Editing a nanobody against an archaeal DUF45 protein

A loop glycine, with no side chain to shield its backbone, is the most distinctive residue of this site on the DUF45 domain-containing protein from Candidatus Bathyarchaeota archaeon. All structures here are computed, and each effect on binding comes from a computational assessment of the interface, not an experiment.

Target sequence: MRIPMDSGDQPELDGILFKFKVVKDVIDGRAEAALERLSSRYGVPKPEVRVGRVKGRSRSRGCYDPRRRIIYAASSDQLRDPRVILHEFYHHLRCSLEGGGGAEKYADRFAEDFVRSYLRVMGGSSREEVG

Starting nanobody: EVQLVESGGGVVQPGGSLRLSCVASRISLSILYAAWYRQTPGNQRDWLATINRKGILFYADSVKGRFTVSRDNAKNTVYLQMNSLRPEDTALYYCRDLLLGYWGQGTLVTVSS

In silico complex, binder last:
Amino acid sequence: MRIPMDSGDQPELDGILFKFKVVKDVIDGRAEAALERLSSRYGVPKPEVRVGRVKGRSRSRGCYDPRRRIIYAASSDQLRDPRVILHEFYHHLRCSLEGGGGAEKYADRFAEDFVRSYLRVMGGSSREEVG
Amino acid sequence: EVQLVESGGGVVQPGGSLRLSCVASRISLSILYAAWYRQTPGNQRDWLATINRKGILFYADSVKGRFTVSRDNAKNTVYLQMNSLRPEDTALYYCRDLLLGYWGQGTLVTVSS
């Protein structure tokens, strides 16, 4: 059963390659570049990203401050974690376009869709790399 | 099926102004939040400005202070007022429906002496 894609999530190769590039940028330590791609694609201002723990959120791997438009990753490892960055970007996207941050399960689904596209591309090319 | 039609492009001198229009047909929800992009040959489309469902405006740094987006819901139209135009603003300009992702066909802006 196929679910209709959200804005910008097309079944075509172009949509898959966009998501792959975003995830690869995050993994490679280029979170700012990933956020630039995301913000341009979805028509929203680019949020800032910072490493740091937020008061009262010591167990969170990341959070989003909608007033300052800042994504906080709890550590440098989380800054390279595409599930963390994309989860928080979803809240930024919903706050920017709809005025509300959206439910946590939809933020997780958004992030997993990107990771799935990344793994799909890497699976198709993994035979070229020395194992 | 939504159609977006841009107009108002043309040739203008540096420092000049143009006003682009984007008319949506076959409705409706799409005009509630829309964006303007531009594209030069060989490059991806660059985001310029957005008006969201609540009428709040966002601008890319490259055009902030020079470009203004506005909306007329009665005419189902979104506008881009472009002031202080520069040669690097030469591009094909698109409006985009941010809900469904539809693009218009574009209107050409050329800024040259």
């Amino acid at each position: 059963m196929r679910i209709p894609m959200d804005s910008g999530d097309q079944p075509e190769l172009d949509g898959i390659l966009f998501k792959f590039k975003v995830v690869k940028d995050v993994i490679d330590g280029r979170a700012e570049a990933a956020l630039e791609r995301l913000s341009s694609r979805y028509g929203v201002p680019k949020p800032e990203v910072r490493v740091g723990r937020v008061k009262g959120r010591s167990r969170s791997r990341g959070c989003y401050d909608p007033r300052r438009r800042i994504i906080y990753a709890a550590s440098s490892d989380q800054l390279r974690d595409p599930r963390v960055i994309l989860h928080e970007f979803y809240h930024h996207l919903r706050c920017s376009l709809e005025g509300g941050g959206g439910a946590e399960k939809y933020a997780d689904r958004f992030a997993e869709d990107f990771v799935r596209s990344y793994l799909r591309v890497m699976g198709g090319s993994s035979r070229e790399e020395v194992g | 099926e939504v159609q977006l039609v841009e107009s108002g492009g043309g040739v203008v001198q540096p420092g000049g102004s143009l006003r682009l229009s984007c008319v949506a047909s076959r409705i409706s929800l799409s005009i509630l939040y829309a964006a303007w992009y531009r594209q030069t040959p060989g490059n991806q489309r660059d985001w310029l400005a957005t008006i969201n469902r609540k009428g709040i405006l966002f601008y890319a740094d490259s055009v902030k202070g020079r470009f203004t987006v506005s909306r007329d819901n009665a005419k189902n139209t979104v506008y881009l007022q472009m002031n202080s135009l520069r040669p690097e603003d030469t591009a094909l300009y698109y409006c985009r429906d941010l809900l469904l992702g539809y693009w218009g066909q574009g209107t050409l802006v050329t800024v040259s002496s």

Numbering is sequential along each chain, not by an antibody scheme. The glycine is target G43, whose backbone hydrogen-bonds to the binder's framework residues Y37 and W47 and to T50 in CDR2, one of three variable loops. Each step edits the parent sequence, the best binder so far.

Step 1. What do S30G and Y33N, both in CDR1, do?

Result: The pair ranks better and is kept. The smaller N33 retains tyrosine's hydrogen bond to target E98 but packs against target L97 instead of E98. Position 30 has no steady contact, so N33 is the likelier contributor, though neither edit is tested alone.

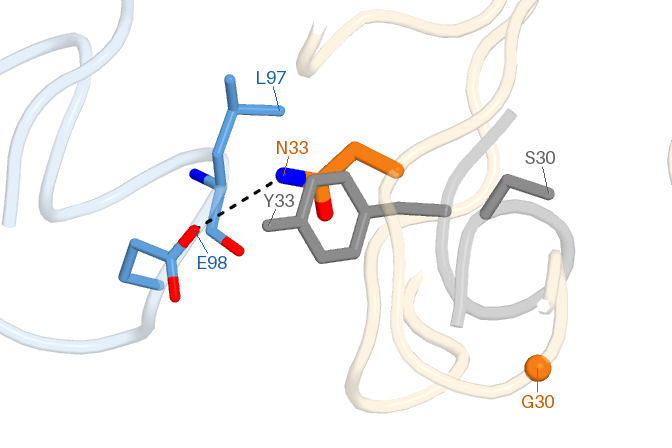
Y33N and S30G with target L97 and E98; old side chains are gray, new ones orange and target residues blue. These views use one predicted model apiece and draw its polar contacts as dashes; a bond that most other predictions lack is treated as absent in the text.

Step 2. How do K54R in CDR2 and L99T in CDR3 fare?

Result: Predicted affinity increases, and both edits carry forward. Either basic side chain at 54 only grazes target E98 and G99, while T99 gains a faint contact with target P4. These contacts do not explain the gain.

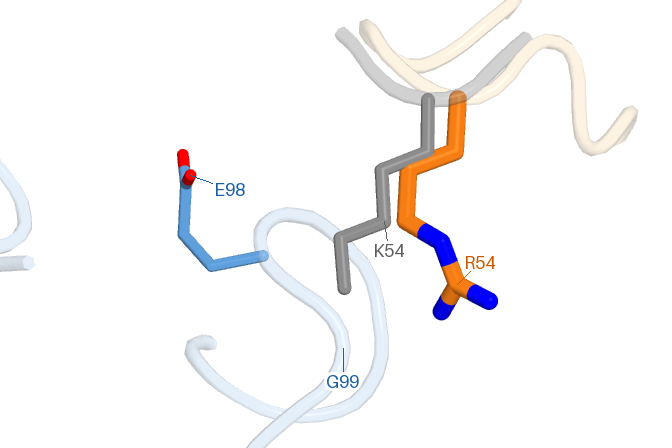
K54R beside target E98 and G99.

Step 3. What follows from T50Q with G101R in CDR3?

Result: The calculation strongly disfavors them, and the parent sequence stands. No reliable pose emerges. Glutamine may be too long for the spot where T50 bonds to the target G43 backbone, but arginine at the previously noncontacting 101 could also contribute.

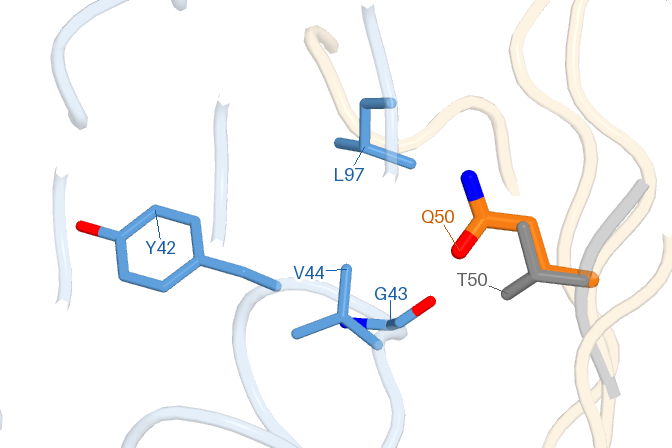
T50Q laid onto the earlier pose, with target Y42, G43, V44 and L97.

Step 4. What about N52S in CDR2 with G101V?

Result: This variant ranks worse and is dropped. S52 still touches target L97 but loses the hydrogen bond to the target S96 backbone. V101 meets target P11, and binder R54 meets target E98. The pose shifts, and binder Y37, W47 and R96 lose bonds to the target backbone at G43 or R41, a wider disruption that may explain the decline.

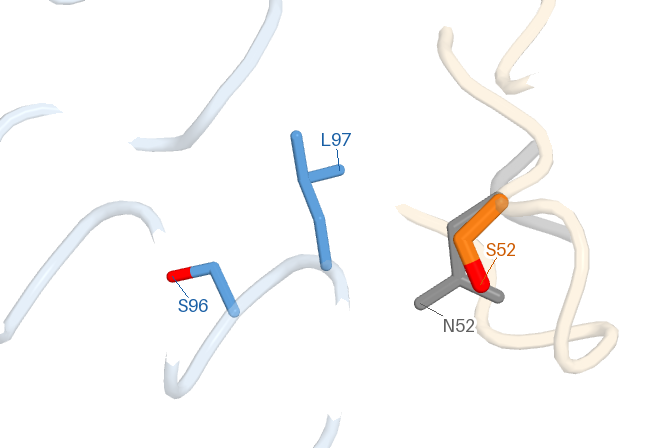
N52S beside target S96 and L97.

Step 5. How does the binder respond to N52I with R96L in CDR3?

Result: The pair is predicted to be severely damaging and is discarded. No dependable pose is found. Neither hydrocarbon side chain can reproduce the old hydrogen bonds, from N52 to target S96 and from R96 to target R41, but the cause remains unresolved.

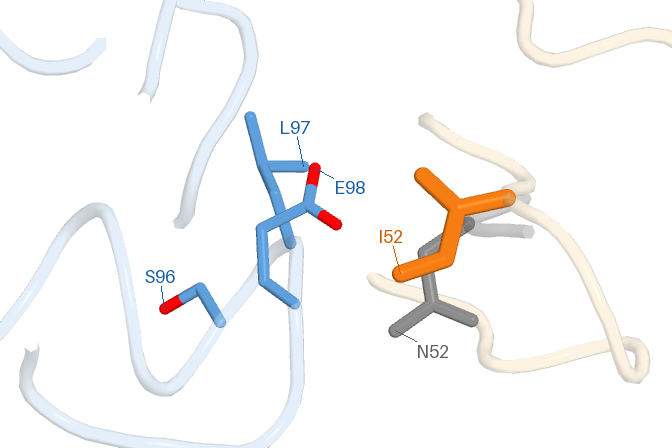
N52I laid onto the earlier pose, with target S96 and L97.

Step 6. What happens with F58Y in CDR2 and G101D?

Result: The calculation favors both together, and they join the parent sequence. Y58 preserves ring packing against target P45 and S96, and its hydroxyl adds a hydrogen bond to the S96 backbone. D101 brushes target R41, so charge attraction may help too.

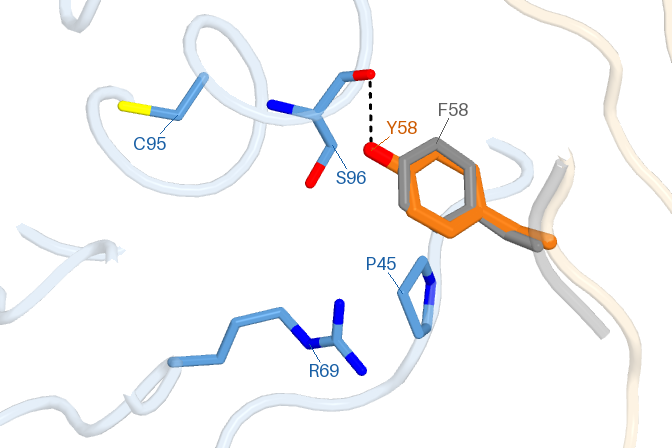
F58Y among target P45, R69, C95 and S96.

Step 7. What do the adjacent CDR2 edits N52P and R53N do?

Result: Predicted affinity decreases sharply, so neither is kept. P52 touches target L97 but cannot bond to target S96. N53 only skims target L97, giving up arginine's packing and salt bridge with target E98. Both the lost charge pair and proline's rigidity are plausible causes.

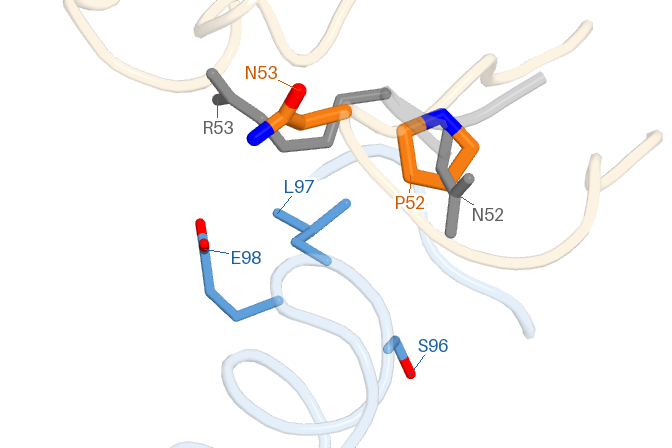
N52P and R53N with target S96, L97 and E98.

Step 8. How do N52M and R54N compare with the parent sequence?

Result: They rank far worse and are set aside. With no trustworthy pose, reasons are tentative: methionine may crowd target S96 and L97, while the shorter N54 may miss target G99, against which R54 now rests.

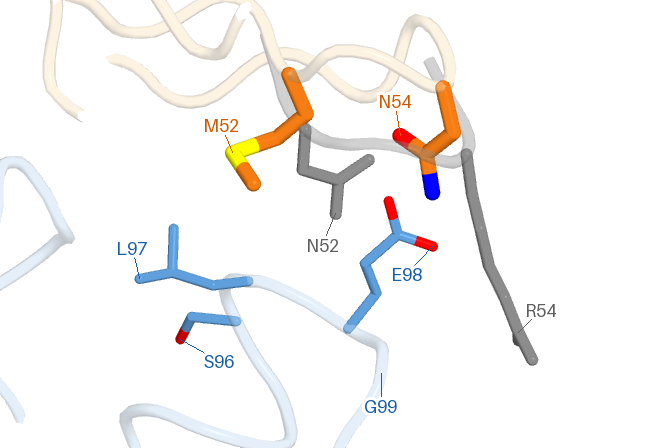
N52M and R54N laid onto the earlier pose, with target S96 through G99.

Step 9. What comes of I31S in CDR1 with N52T?

Result: The pair is predicted to be tolerated, without displacing the parent sequence. Position 31 has no steady contact either way. T52 stays against target L97 without bonding to target S96, and binder L98 loses its L97 contact. Asparagine's hydrogen bond thus appears dispensable.

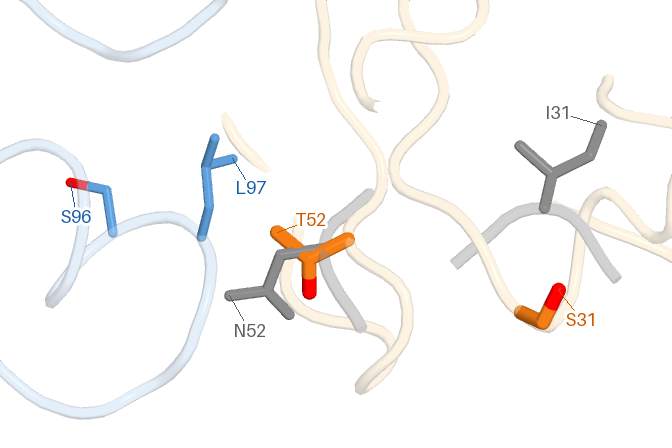
N52T and I31S with target S96 and L97.

Step 10. What if N52T comes with L100N in CDR3?

Result: The ranking is about level, and the parent sequence stays. Position 100 makes no lasting contact before or after. The pose shifts, and again T52 holds target L97 while binder L98 lets go of it.

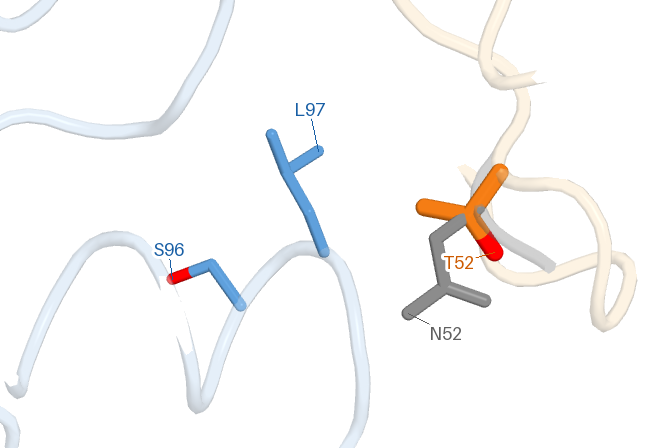
N52T beside target S96 and L97.

Step 11. And N52T with L32V in CDR1?

Result: Predicted affinity is essentially unchanged, and neither edit is adopted. Position 32 stays off the interface, the pose moves, and the same contacts are lost. Across different partners, compact threonine seems an adequate substitute at 52.

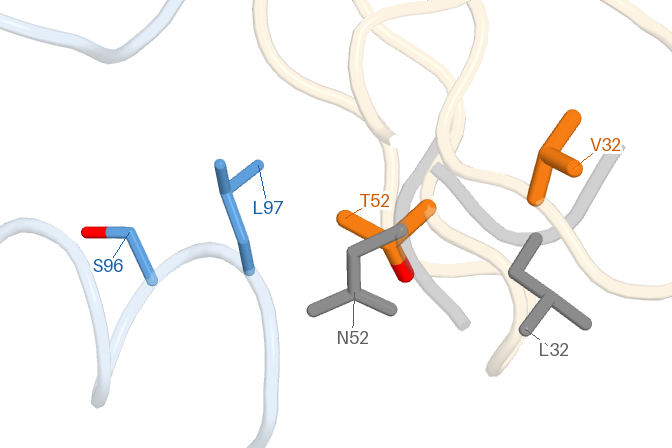
N52T and L32V with target S96 and L97.

Step 12. What is the effect of L98N and D101S in CDR3?

Result: They are computed to be highly unfavorable and are dropped. Leucine's packing on target G43 and L97 gives way to packing and a backbone hydrogen bond at target Y42, while S101 loses touch with target R41. In the shifted pose, binder Y37 and W47 no longer bond to G43. The new polar contact apparently cannot compensate.

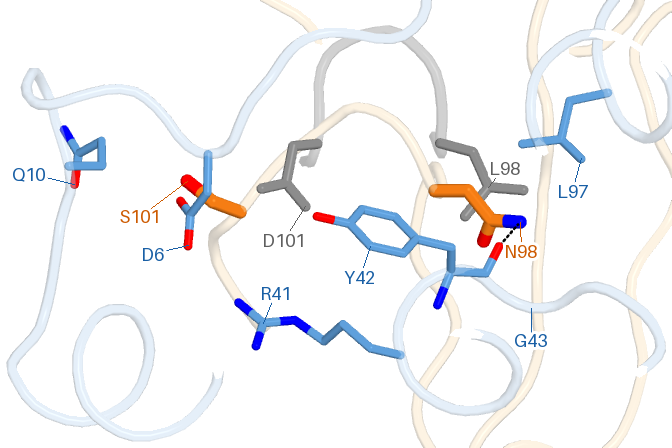
L98N and D101S with target D6, Q10, R41, Y42, G43 and L97.

Step 13. Where do R54K and R96V leave the design?

Result: It ranks about the same, and the parent sequence is retained. K54 lightly touches target E98 and G99. V96 gives up the backbone bond to target R41, and binder W47 loses its bond to target G43. Relief of repulsion between binder R96 and target R41 may offset these losses.

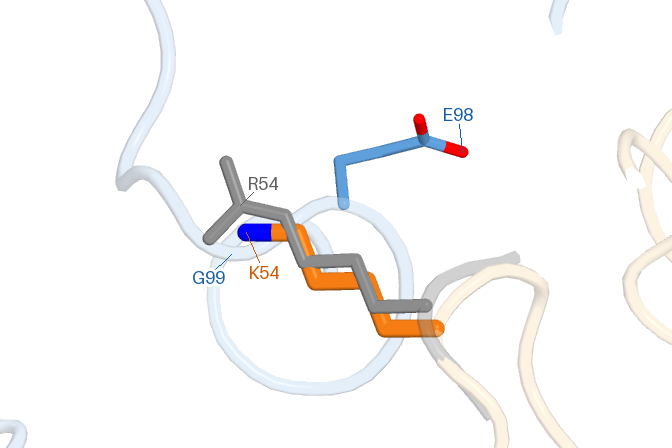
R54K beside target E98 and G99.

Step 14. How do T50N and L98H fare?

Result: The pair is heavily disfavored by the calculation and is not kept. No credible pose is obtained. Both original residues contact target G43, where larger polar replacements may fit poorly, but their effects cannot be separated.

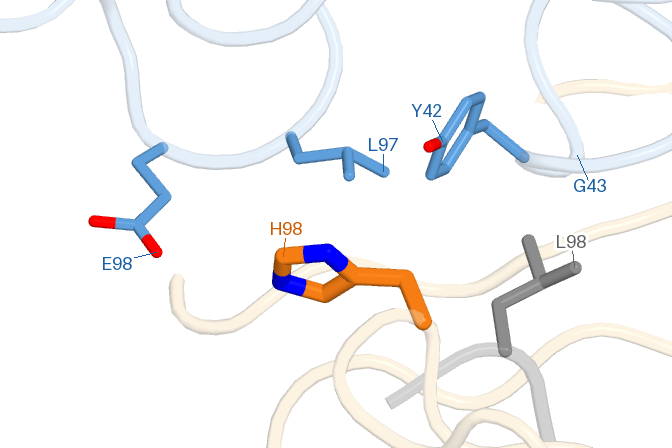
L98H with target Y42, G43, L97 and E98.

Step 15. What do N52D and R96D bring?

Result: Predicted affinity falls steeply, and both are discarded. The pose is too uncertain to interpret. Aspartate cannot donate the hydrogen bonds that N52 and R96 offer the target backbone, and negative charge at 52 might also repel target E98.

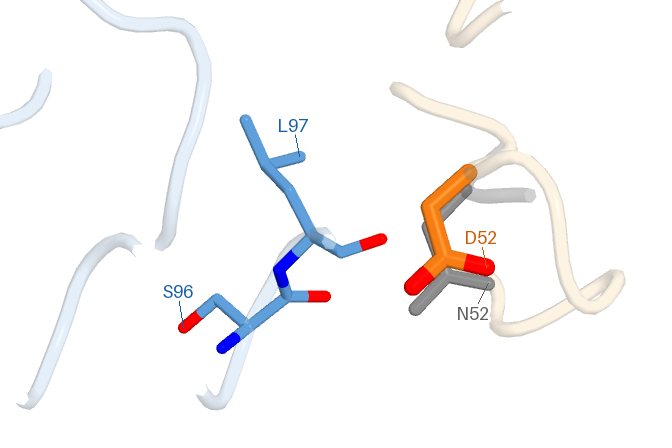
N52D laid onto the earlier pose, with target S96 and L97.

Step 16. What happens with R53K and Y58A?

Result: The variant ranks far worse, leaving the parent sequence in place. Though positive, K53 forms no salt bridge with target E98. A58 touches target P45 but no longer S96. As the pose moves, binder N52 gains a backbone bond to target L97, but binder N33 loses its contacts and Y37 its bond to target R41. Arginine's reach and tyrosine's ring may both matter.

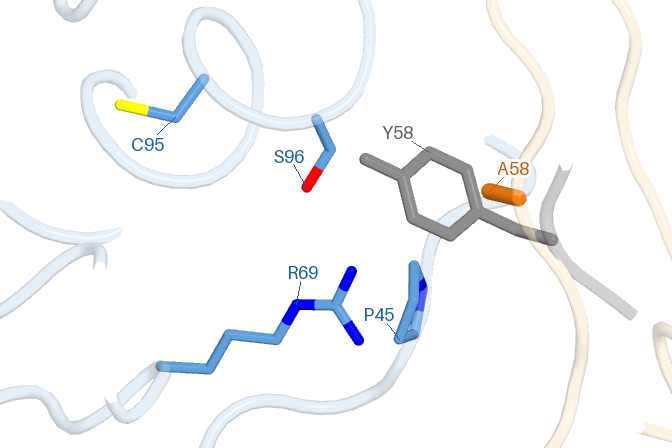
Y58A among target P45, R69, C95 and S96.

Step 17. What does R54K do alongside L98A?

Result: The combination is computed to be unfavorable and is dropped. K54 grazes target E98 instead of resting on G99. A98 leaves target G43 and L97, merely brushing R41 and Y42, and in the altered pose binder Y37 and W47 lose bonds to the target backbone. Since R54K is tolerated in step 13, the missing leucine is the likelier cause.

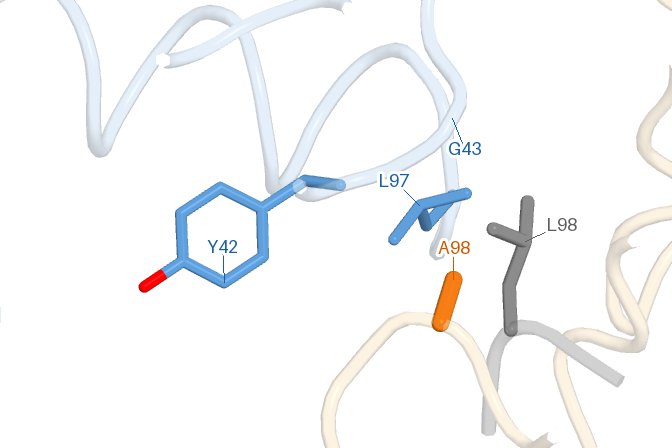
L98A with target Y42, G43 and L97.

The best design comes from step 6 and carries S30G, Y33N, K54R, F58Y, L99T and G101D. It ranks far better than the start, with a confidently predicted interface.

Final sequence: EVQLVESGGGVVQPGGSLRLSCVASRISLGILNAAWYRQTPGNQRDWLATINRRGILYYADSVKGRFTVSRDNAKNTVYLQMNSLRPEDTALYYCRDLTLDYWGQGTLVTVSS

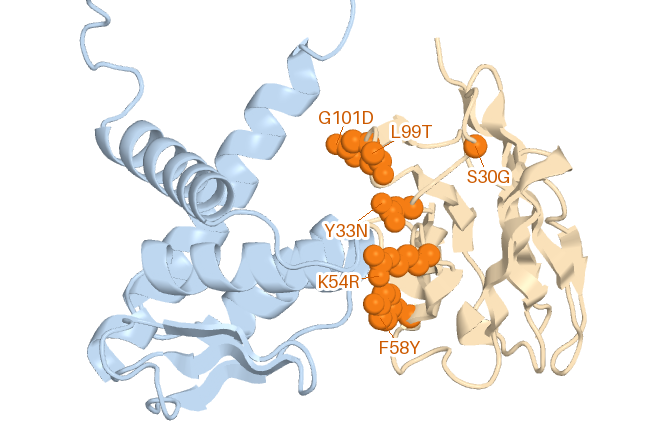
The final complex, with the target pale blue, the binder pale orange and side chains that differ from the start as orange spheres.

The predictions favor a binder that hydrogen-bonds to the target's exposed backbone around S40 to G43, using Y37, W47 and the small T50, with hydrophobic L98 spanning target G43 and L97. Along target S96 to E98, they favor a hydroxyl-bearing ring at binder 58, arginine at 53 to pair with E98, asparagine at 33, and asparagine or threonine at 52. Binder positions 54 and 96 look more permissive, accepting lysine and valine together.

Because edits come in pairs, the cautions are inferences: the predictions disfavor variants with an amide side chain at binder 50, a smaller or polar residue at 98, or loss of R53 or the ring at 58, as well as those with serine, proline, aspartate or a large hydrophobic residue at 52.